Engineering a nanobody against an oyster ribonuclease P subunit

A tryptophan on a helix near the end of the target chain offers a broad aromatic face to a binder. The target is the ribonuclease P protein subunit rpr2-like from Ostreidae, and the binder is a nanobody of 119 residues, numbered sequentially rather than by an antibody scheme.

Target: MRKGVAAVEKRISYLFQLAHLCITSKDVDKDMCRYHVRNLKRISKKNVIRLHPDIKRKLCKHCDLLLYAGITAKVRVSKRPQRAVNVQCIECKSVKKYPCTNPEYKLWIEKCQDGKE

Starting nanobody: QVQLVESGGGLVQAGGSLRLSCAASGSISSISITGWYRQAPGKQRELVAAITSGGGTNYADSVKGRFTISRDNAKNTVYLQMNSLKPGDTAVYYCNLEQLRSFRLSYYWGQGTQVTVSS

In silico complex, binder last:
């Protein structure tokens, strides 16, 4: 990995941490969270760096809020047409669907829905 | 690495109370969310309550006013106080930890504790 790319990835990770702080504080600041997410997306696009799937799953595609189950997101399992985990942003109501058979995108609820952990 | 151990489940009469504990072994990040989830047979797992590292809490509508989530930082333990229990609260209760440490996301689950509410 080139040193320039590593520095940019470090900055993306720092902004992701700041977004987390905004959501995990006692007085949630959704606007500041979105500010940091928008900045990290802009940096990722400018430098042509793909975000890790674990980071992408935490970002609302439509309103740039950090998605936390039970805080800013509702997580449900749908059974039709196949089992999938649905993550809905509380703010914009957009839904992202993750098939249960895709190991790269498995969420904790997929694992627990199978019931043997 | 973190391990979560749930305790405090059991059999209780309707109207009774139980206190669930989720003890974490290992170091908990200053950026984390701990949640209690439950799953009844044949039903999907649902969030019951969550508490953030900063002390913010959230509850499912079905348990608001009856359940209280809290944290004891000295013991690395999160509690779920369940009051006015109903037969519909019968489920396996799971503790979940999501944390961000040094740019890494981690997810941990406990093995679950059974809560049975008899009428």
């Amino acid at each position: 990995m080139r040193k320039g790319v590593a520095a940019v990835e470090k900055r993306i990770s720092y902004l992701f941490q700041l977004a987390h702080l905004c959501i995990t504080s006692k007085d949630v600041d959704k606007d500041m969270c979105r500010y940091h997410v928008r900045n990290l997306k802009r940096i990722s696009k400018k430098n042509v760096i793909r975000l890790h799937p674990d980071i992408k799953r935490k970002l609302c595609k439509h309103c740039d809020l950090l998605l936390y189950a039970g805080i800013t997101a509702k997580v449900r399992v749908s059974k039709r047409p196949q089992r999938a985990v649905n993550v809905q942003c509380i703010e914009c109501k957009s839904v992202k669907k993750y098939p249960c058979t895709n190991p790269e995108y498995k969420l904790w609820i997929e694992k627990c829905q199978d019931g043997k952990e | 690495q973190v391990q979560l151990v749930e305790s405090g489940g059991g059999l209780v009469q309707a109207g009774g109370s139980l206190r669930l504990s989720c003890a974490a072994s290992g170091s908990i990040s200053s950026i984390s969310i701990t949640g209690w989830y439950r799953q009844a047979p044949g039903k999907q797992r649902e969030l019951v309550a969550a508490i953030t590292s900063g002390g913010g809490t959230n509850y499912a509508d079905s348990v608001k006013g009856r359940f209280t989530i809290s944290r004891d930082n000295a013991k690395n333990t999160v509690y779920l106080q369940m009051n006015s229990l109903k037969p519909g609260d019968t489920a396996v209760y799971y503790c979940n930890l999501e944390q961000l440490r040094s740019f890494r996301l981690s997810y941990y689950w406990g093995q679950g504790t059974q809560v049975t509410v008899s009428s």

That tryptophan, target Trp108, initially meets binder Tyr37, Tyr107 and Trp109. The binder's CDR1 and CDR3 loops cover the target helix running from Ser13 to Thr24, while CDR2 lies against target Thr24, Gly70 and Ile71. Every structure, and every gain, loss or tie described here, is computed rather than measured.

Round 1. Gly54→Phe, Glu98→Asp and Phe103→Met give weaker predicted binding than the starting design. Originally, binder Gly54 forms a backbone hydrogen bond with target Thr24, Glu98 forms a salt bridge with target Lys58, and Phe103 rests on target Ser13, Tyr14 and Gln17. The variant cannot be placed reliably, so crowding at position 54 and the shorter reach of aspartate are only possible causes.

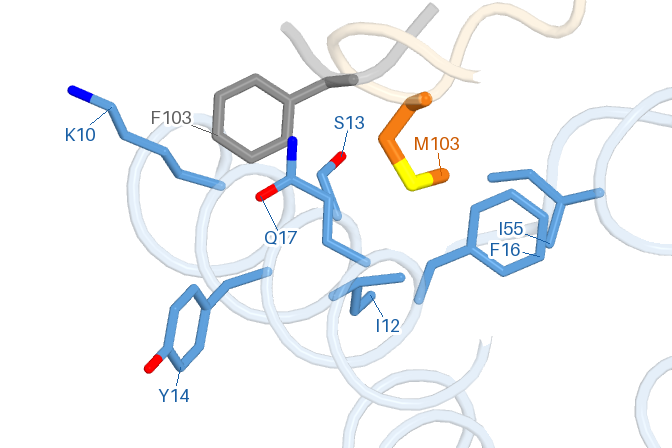
Phe103→Met overlaid on the earlier pose, with the old side chain gray, the new one orange, and target residues including Ser13, Tyr14 and Gln17 blue. Here and below, any dashes link polar atoms that lie close in one sampled model; some don't hold up in repeat predictions, and the text doesn't count them.

Round 2. Ile31→Asn, Thr52→Ile and Glu98→Leu are together predicted to reduce affinity. Binder Ile31 had covered target Gln17, His20 and Leu21, and binder Thr52 had hydrogen-bonded to the backbone of target Thr24. No dependable pose emerges, but the edits make a hydrophobic contact polar while removing a hydroxyl and the charge facing target Lys58.

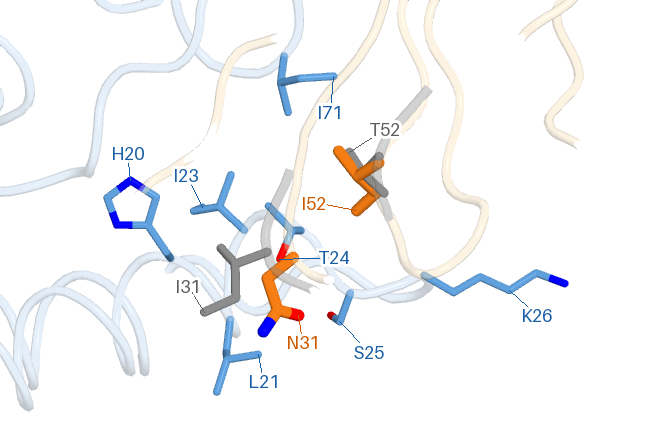
Ile31→Asn and Thr52→Ile overlaid on the earlier pose, near target His20, Leu21 and Thr24.

Round 3. With Asn58→Asp and Tyr107→Phe, predicted binding deteriorates, and the starting design stays. Binder Asn58 had hydrogen-bonded to the backbone of target Gly70, and binder Tyr107 had leaned on target Trp108. Aspartate cannot donate a hydrogen bond as asparagine can, although the model is too uncertain to establish a cause.

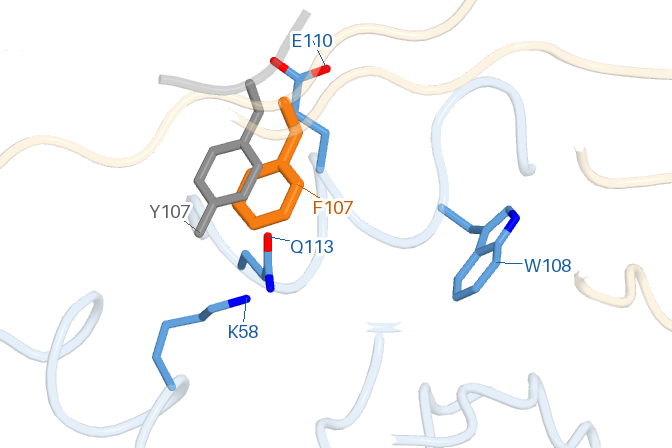
Tyr107→Phe beside target Lys58, Trp108 and Gln113.

Round 4. Asn58→Gly and Phe103→Leu make predicted binding stronger than in the best design so far. Binder Gly58 only grazes target Gly70 and Ile71, and binder Leu103 retains just target Ser13. The pose shifts, separating binder Tyr37 from target Trp108 and binder Trp109 from target Cys112. These losses do not explain the gain; perhaps smaller residues let the nanobody settle more comfortably. Both edits are carried forward.

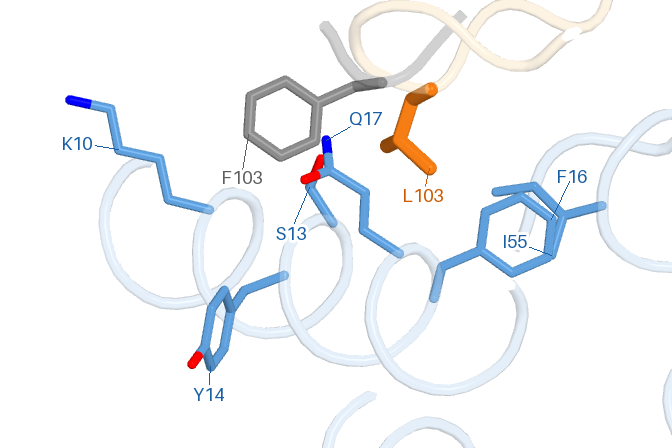
Phe103→Leu beside target Ser13, Tyr14 and Gln17.

Round 5. Gly56→Tyr and Thr57→Asp, both in CDR2, are computed to enhance affinity. Where glycine merely brushed target Ile71, tyrosine spreads across target Ile23, Val28, Lys30, Ile71 and Thr72 and hydrogen-bonds to that lysine. A ring with a polar tip plausibly suits this largely hydrophobic patch, while position 57 remains peripheral. Binder Asp61 also gains a salt bridge to target Lys74, and binder Ser53 replaces Thr52 in bonding to target Thr24. Both edits are kept.

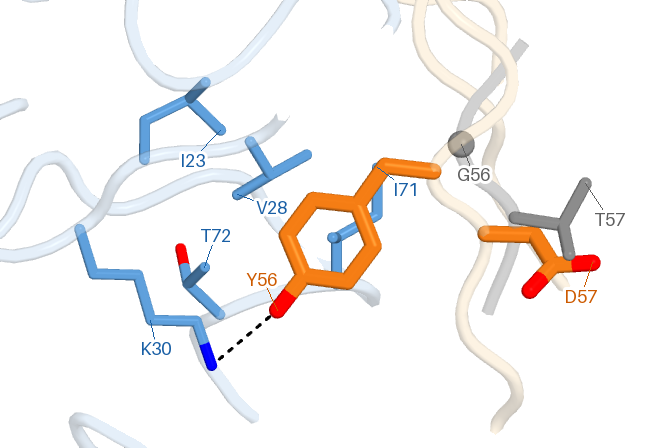
Gly56→Tyr and Thr57→Asp with target Ile23, Val28, Lys30, Ile71 and Thr72.

Round 6. With Ser53→Thr and Gly58→Leu, modelled binding deteriorates sharply versus the best design so far. Threonine adds a methyl group where binder Ser53 bonded to target Thr24, and leucine adds bulk beside target Gly70 and Ile71. Either could crowd CDR2, but there is no trustworthy pose to confirm it.

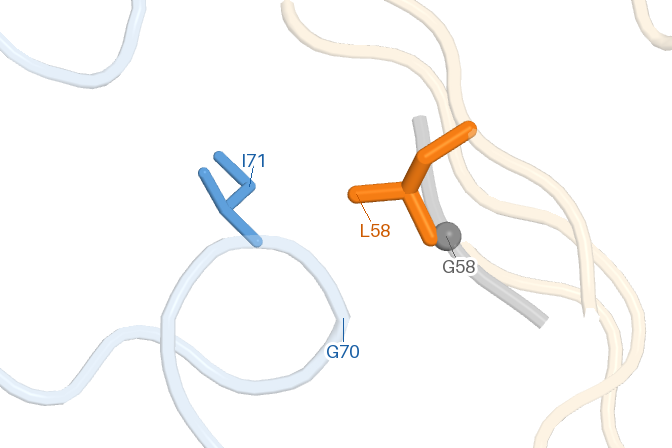
Gly58→Leu beside target Gly70 and Ile71.

Round 7. Ile33→Ser, Ser53→Asn and Arg101→Leu give stronger predicted binding. Binder Ser33 still rests on target Tyr68, Asn53 gives up the hydrogen bond to target Thr24, and position 101 has no lasting contact before or after. Binder Trp109 also loses hydrogen bonds to the target backbone, so the contacts leave the improvement unexplained. All three edits join the best design so far.

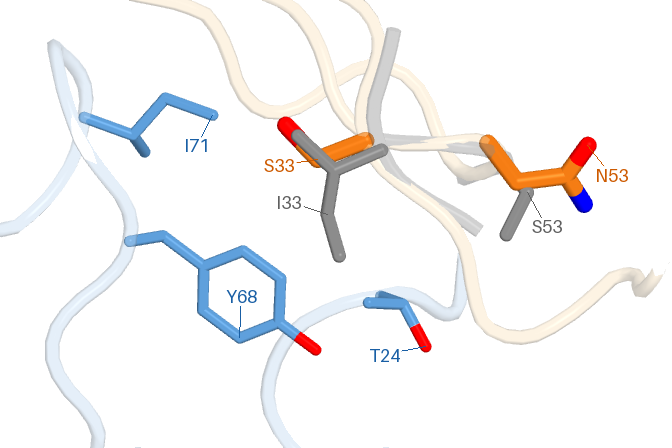
Ile33→Ser and Ser53→Asn with target Thr24, Tyr68 and Ile71.

Round 8. Ser30→Asp, Tyr56→Asn and Tyr108→His are predicted to reduce affinity greatly. Binder Asn56 bonds to the backbone of target Ile23 but lacks the ring's broad packing, and binder Ile31 lifts away from target Gln17, His20 and Leu21. Binder positions 30 and 108 hardly engage the target in either design, so lost hydrophobic contact is a likely cause.

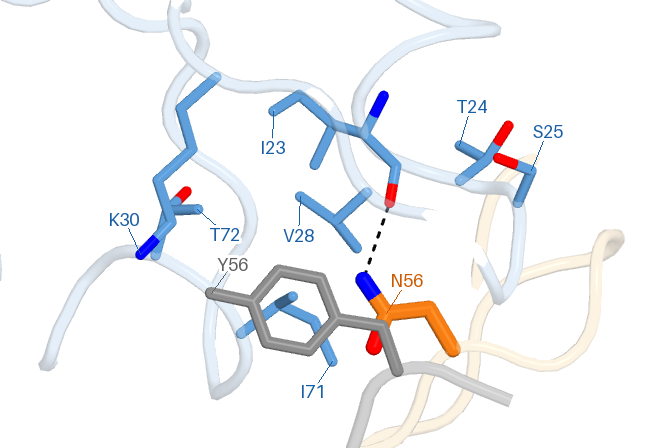
Tyr56→Asn among target Ile23, Val28, Lys30 and Ile71.

Round 9. With Tyr56→Gly and Leu103→Phe, computed binding deteriorates versus the best design so far. Binder Phe103 adds target Tyr14 to the contacts with Ser13 and Gln17, but binder Gly56 uncovers the patch around target Val28 and loses the bond to Lys30. This fits a useful role for tyrosine, although the two reversions cannot be separated.

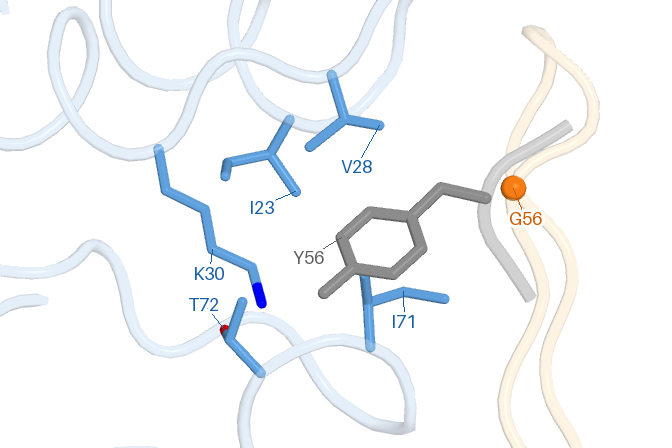
Tyr56→Gly among target Ile23, Val28, Lys30 and Ile71.

Round 10. Gly58→Pro and Ser106→Tyr leave predicted binding far weaker. Binder Gly58 had skimmed target Gly70 and Ile71, while binder Ser106 had no regular partner. Proline restricts a backbone that glycine leaves flexible and may distort CDR2, but the variant's placement is too doubtful to tell.

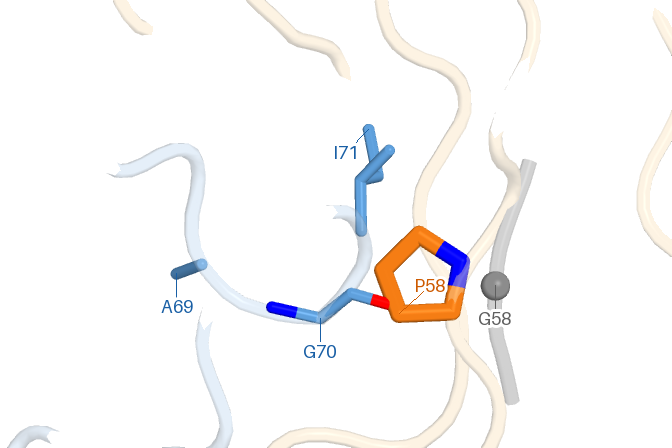
Gly58→Pro overlaid on the earlier pose, beside target Ala69, Gly70 and Ile71.

Round 11. Asp57→Val, Leu105→Tyr and Ser106→Ala are expected to reduce affinity severely. Binder Tyr105 keeps leucine's contacts with target Phe16 and Lys58, reaches target Asp54 and hydrogen-bonds to target His20; the other edited positions stay marginal. However, binder Tyr56 loses target Ile23, and binder Leu103 moves from target Gln17 to Phe16 and Ile55. The larger ring may gain its contacts by disturbing the fit elsewhere.

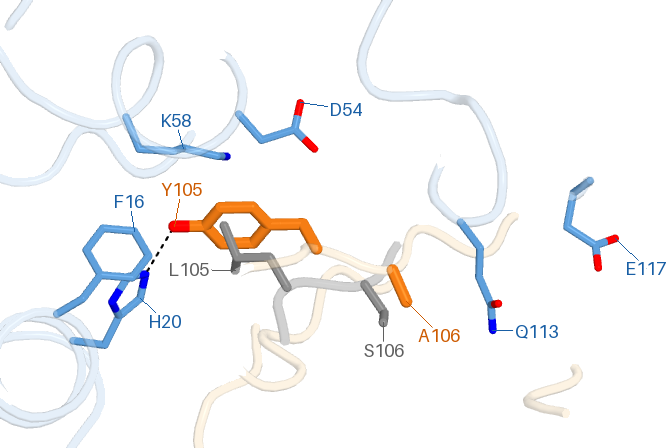
Leu105→Tyr and Ser106→Ala with target Phe16, His20, Asp54 and Lys58.

Round 12. With Tyr56→Phe, Leu103→Ala and Ser106→Pro, predicted binding falls far below that of the best design so far. The edits remove the hydroxyl available to target Lys30, shorten the side chain on target Ser13 and Gln17, and constrain CDR3. Without a reliable pose, none can be singled out.

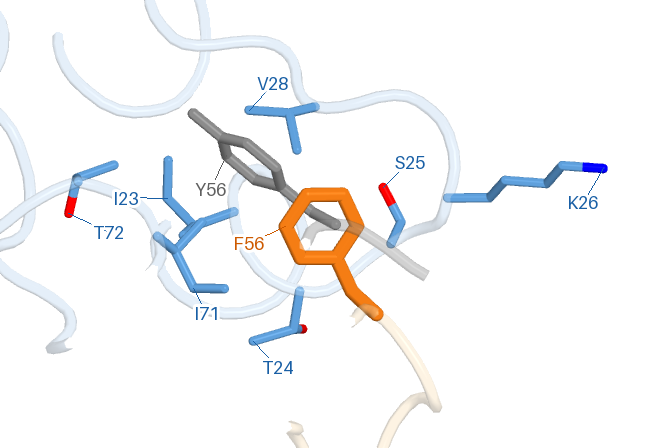
Tyr56→Phe near target Ile23, Val28, Ile71 and Thr72.

Round 13. Ala50→Lys and Tyr108→Arg give much weaker modelled binding. Alanine had rested on target Ile71; lysine also reaches target Tyr68 and bonds to the backbone of Ala69, while binder Arg108 scarcely meets the target. Binder Leu47 loses target Ala69, and binder Leu105 loses target Phe16. New polar contacts apparently fail to repay the lost packing.

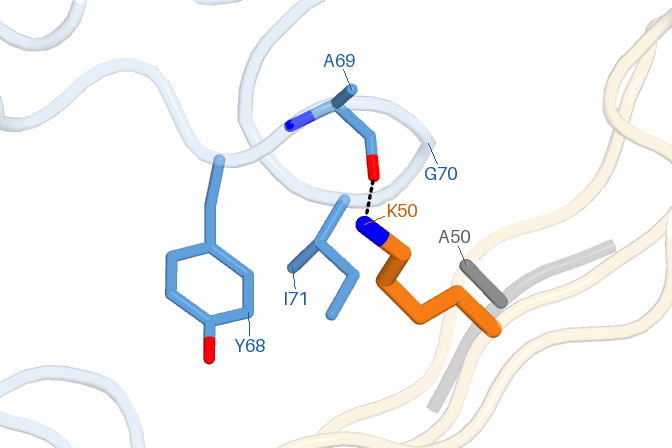
Ala50→Lys against target Tyr68, Ala69, Gly70 and Ile71.

Round 14. Gly58→Thr and Leu103→Gly are computed to be strongly affinity-reducing. Binder Thr58 gains a hydrogen bond to the backbone of target Gly70, but binder Leu47 and Ala50 part from that same loop. Binder Gly103 nearly abandons target Ser13 and Gln17. The design probably suffers from looser packing on both loop and helix.

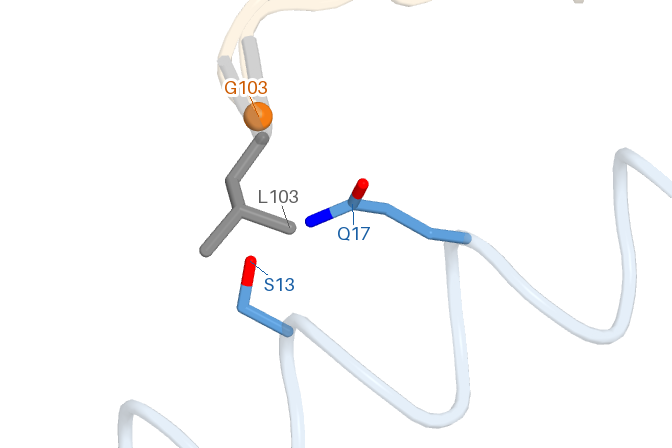
Leu103→Gly beside target Ser13 and Gln17.

Round 15. With Ser33→Ile and Asn53→Ser, predicted binding deteriorates versus the best design so far. Binder Ile33 touches target Thr24 as well as Tyr68, and binder Ser53 recovers its hydrogen bond, although binder Tyr56 loses target Thr72. Because Leu101 remains, this reversal shows that Ser33 and Asn53 help as a pair, without revealing which matters more.

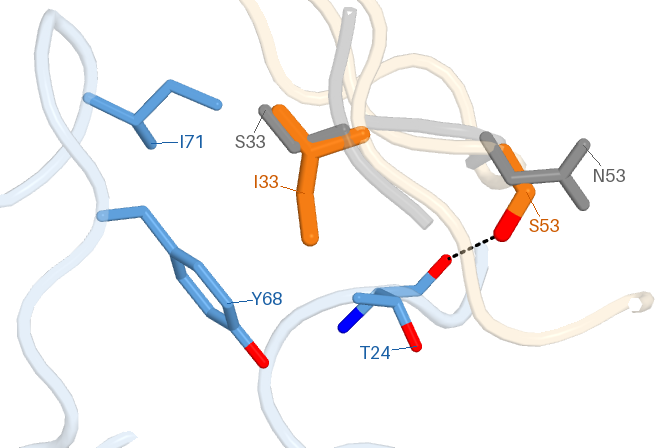
Ser33→Ile and Asn53→Ser with target Thr24, Tyr68 and Ile71.

Round 16. Tyr56→Leu and Tyr107→Trp give predicted binding roughly equivalent to that of the best design so far, which is retained. Binder Leu56 keeps only target Val28 and Ile71, while binder Trp107 reaches target Asp54 in addition to Trp108. Leucine may be an adequate hydrophobic substitute, or the larger ring at 107 may offset a loss.

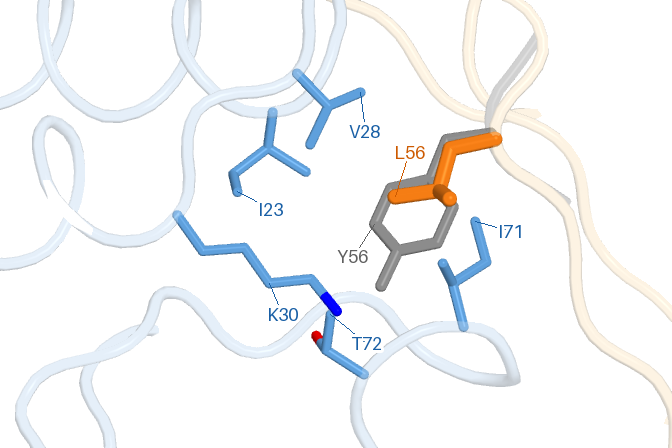
Tyr56→Leu among target Ile23, Val28, Lys30 and Ile71.

Round 17. Gly54→Leu and Glu98→His are predicted to cut affinity steeply. The backbone bond to target Thr24 and the salt bridge to target Lys58 both disappear. The nanobody adopts a different pose, with its Leu54 on target Tyr14 and its His98 on target Cys22 and Asp29, suggesting that one or both original residues help set its orientation.

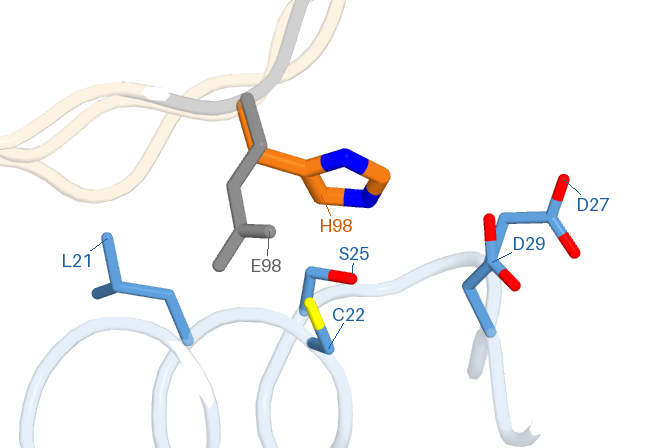
Glu98→His with the old binder overlaid on the new pose, near target Leu21, Cys22 and Asp29.

Round 18. With Thr52→Ile, Asn53→Ser and Tyr56→Leu, computed binding deteriorates greatly. Binder Thr52 had nestled against target Thr24, and the variant has no convincing pose. Ser53 and Leu56 each allowed a defined pose earlier, whereas neither design containing Ile52 does. Suspicion therefore falls on the larger, nonpolar residue at 52, though it is never tested alone.

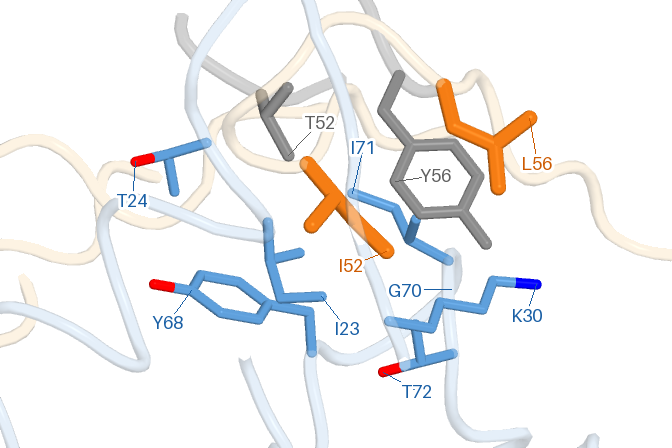
Tyr56→Leu and Thr52→Ile overlaid on the earlier pose, near target Ile23, Thr24 and Ile71.

Round 19. Gly54→Ala and Leu103→Phe give far weaker predicted binding than the best design so far. Binder Ala54 touches target Ser25 and Lys26 instead of bonding to Thr24, and binder Tyr56 loses target Ile23 and Lys30. Binder Phe103 keeps leucine's partners, so even a methyl group at 54 may be enough to displace CDR2.

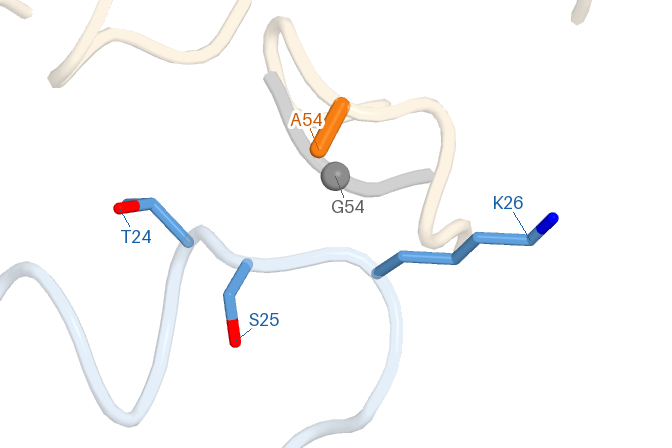
Gly54→Ala beside target Thr24, Ser25 and Lys26.

The best design overall comes from round 7 and is predicted to bind far better than the start, with a confidently modelled interface. It carries Ile33→Ser, Ser53→Asn, Gly56→Tyr, Thr57→Asp, Asn58→Gly, Arg101→Leu and Phe103→Leu.

Final nanobody: QVQLVESGGGLVQAGGSLRLSCAASGSISSISSTGWYRQAPGKQRELVAAITNGGYDGYADSVKGRFTISRDNAKNTVYLQMNSLKPGDTAVYYCNLEQLLSLRLSYYWGQGTQVTVSS

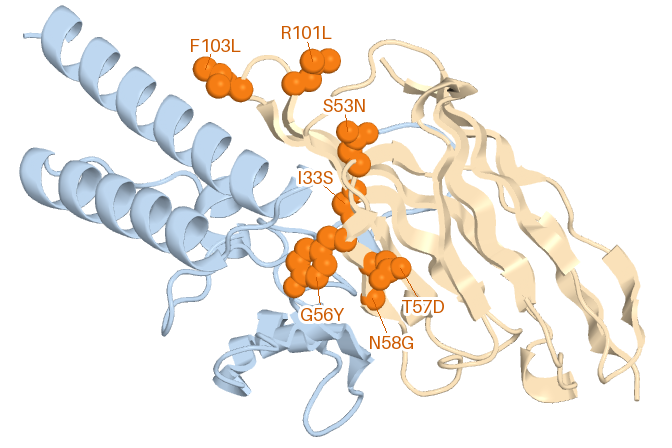
The final complex, with the target pale blue, the binder pale orange, and side chains that differ from the start as orange spheres.

Because the edits come in groups, preferences at single positions are inferences. In CDR2, the predictions favor glycine at 54 for backbone bonding to target Thr24, threonine at 52, and small residues at 50 and 58 beside the target loop bearing Ile71. Binder position 56 suits a sizeable hydrophobic side chain over target Val28 and Ile71, with tyrosine also bonding to Lys30. Binder Ser33 and Asn53 are favored together.

Elsewhere, the predictions favor aliphatic side chains at binder positions 31, 100, 103 and 105 along the target helix, glutamate at 98 opposite target Lys58, and aromatic rings at 37, 107 and 109 around target Trp108. They disfavor added bulk at binder positions 50, 52, 54, 58 and 105, stripping the side chain from 56 or 103, and gaining a hydrogen bond at the expense of existing packing.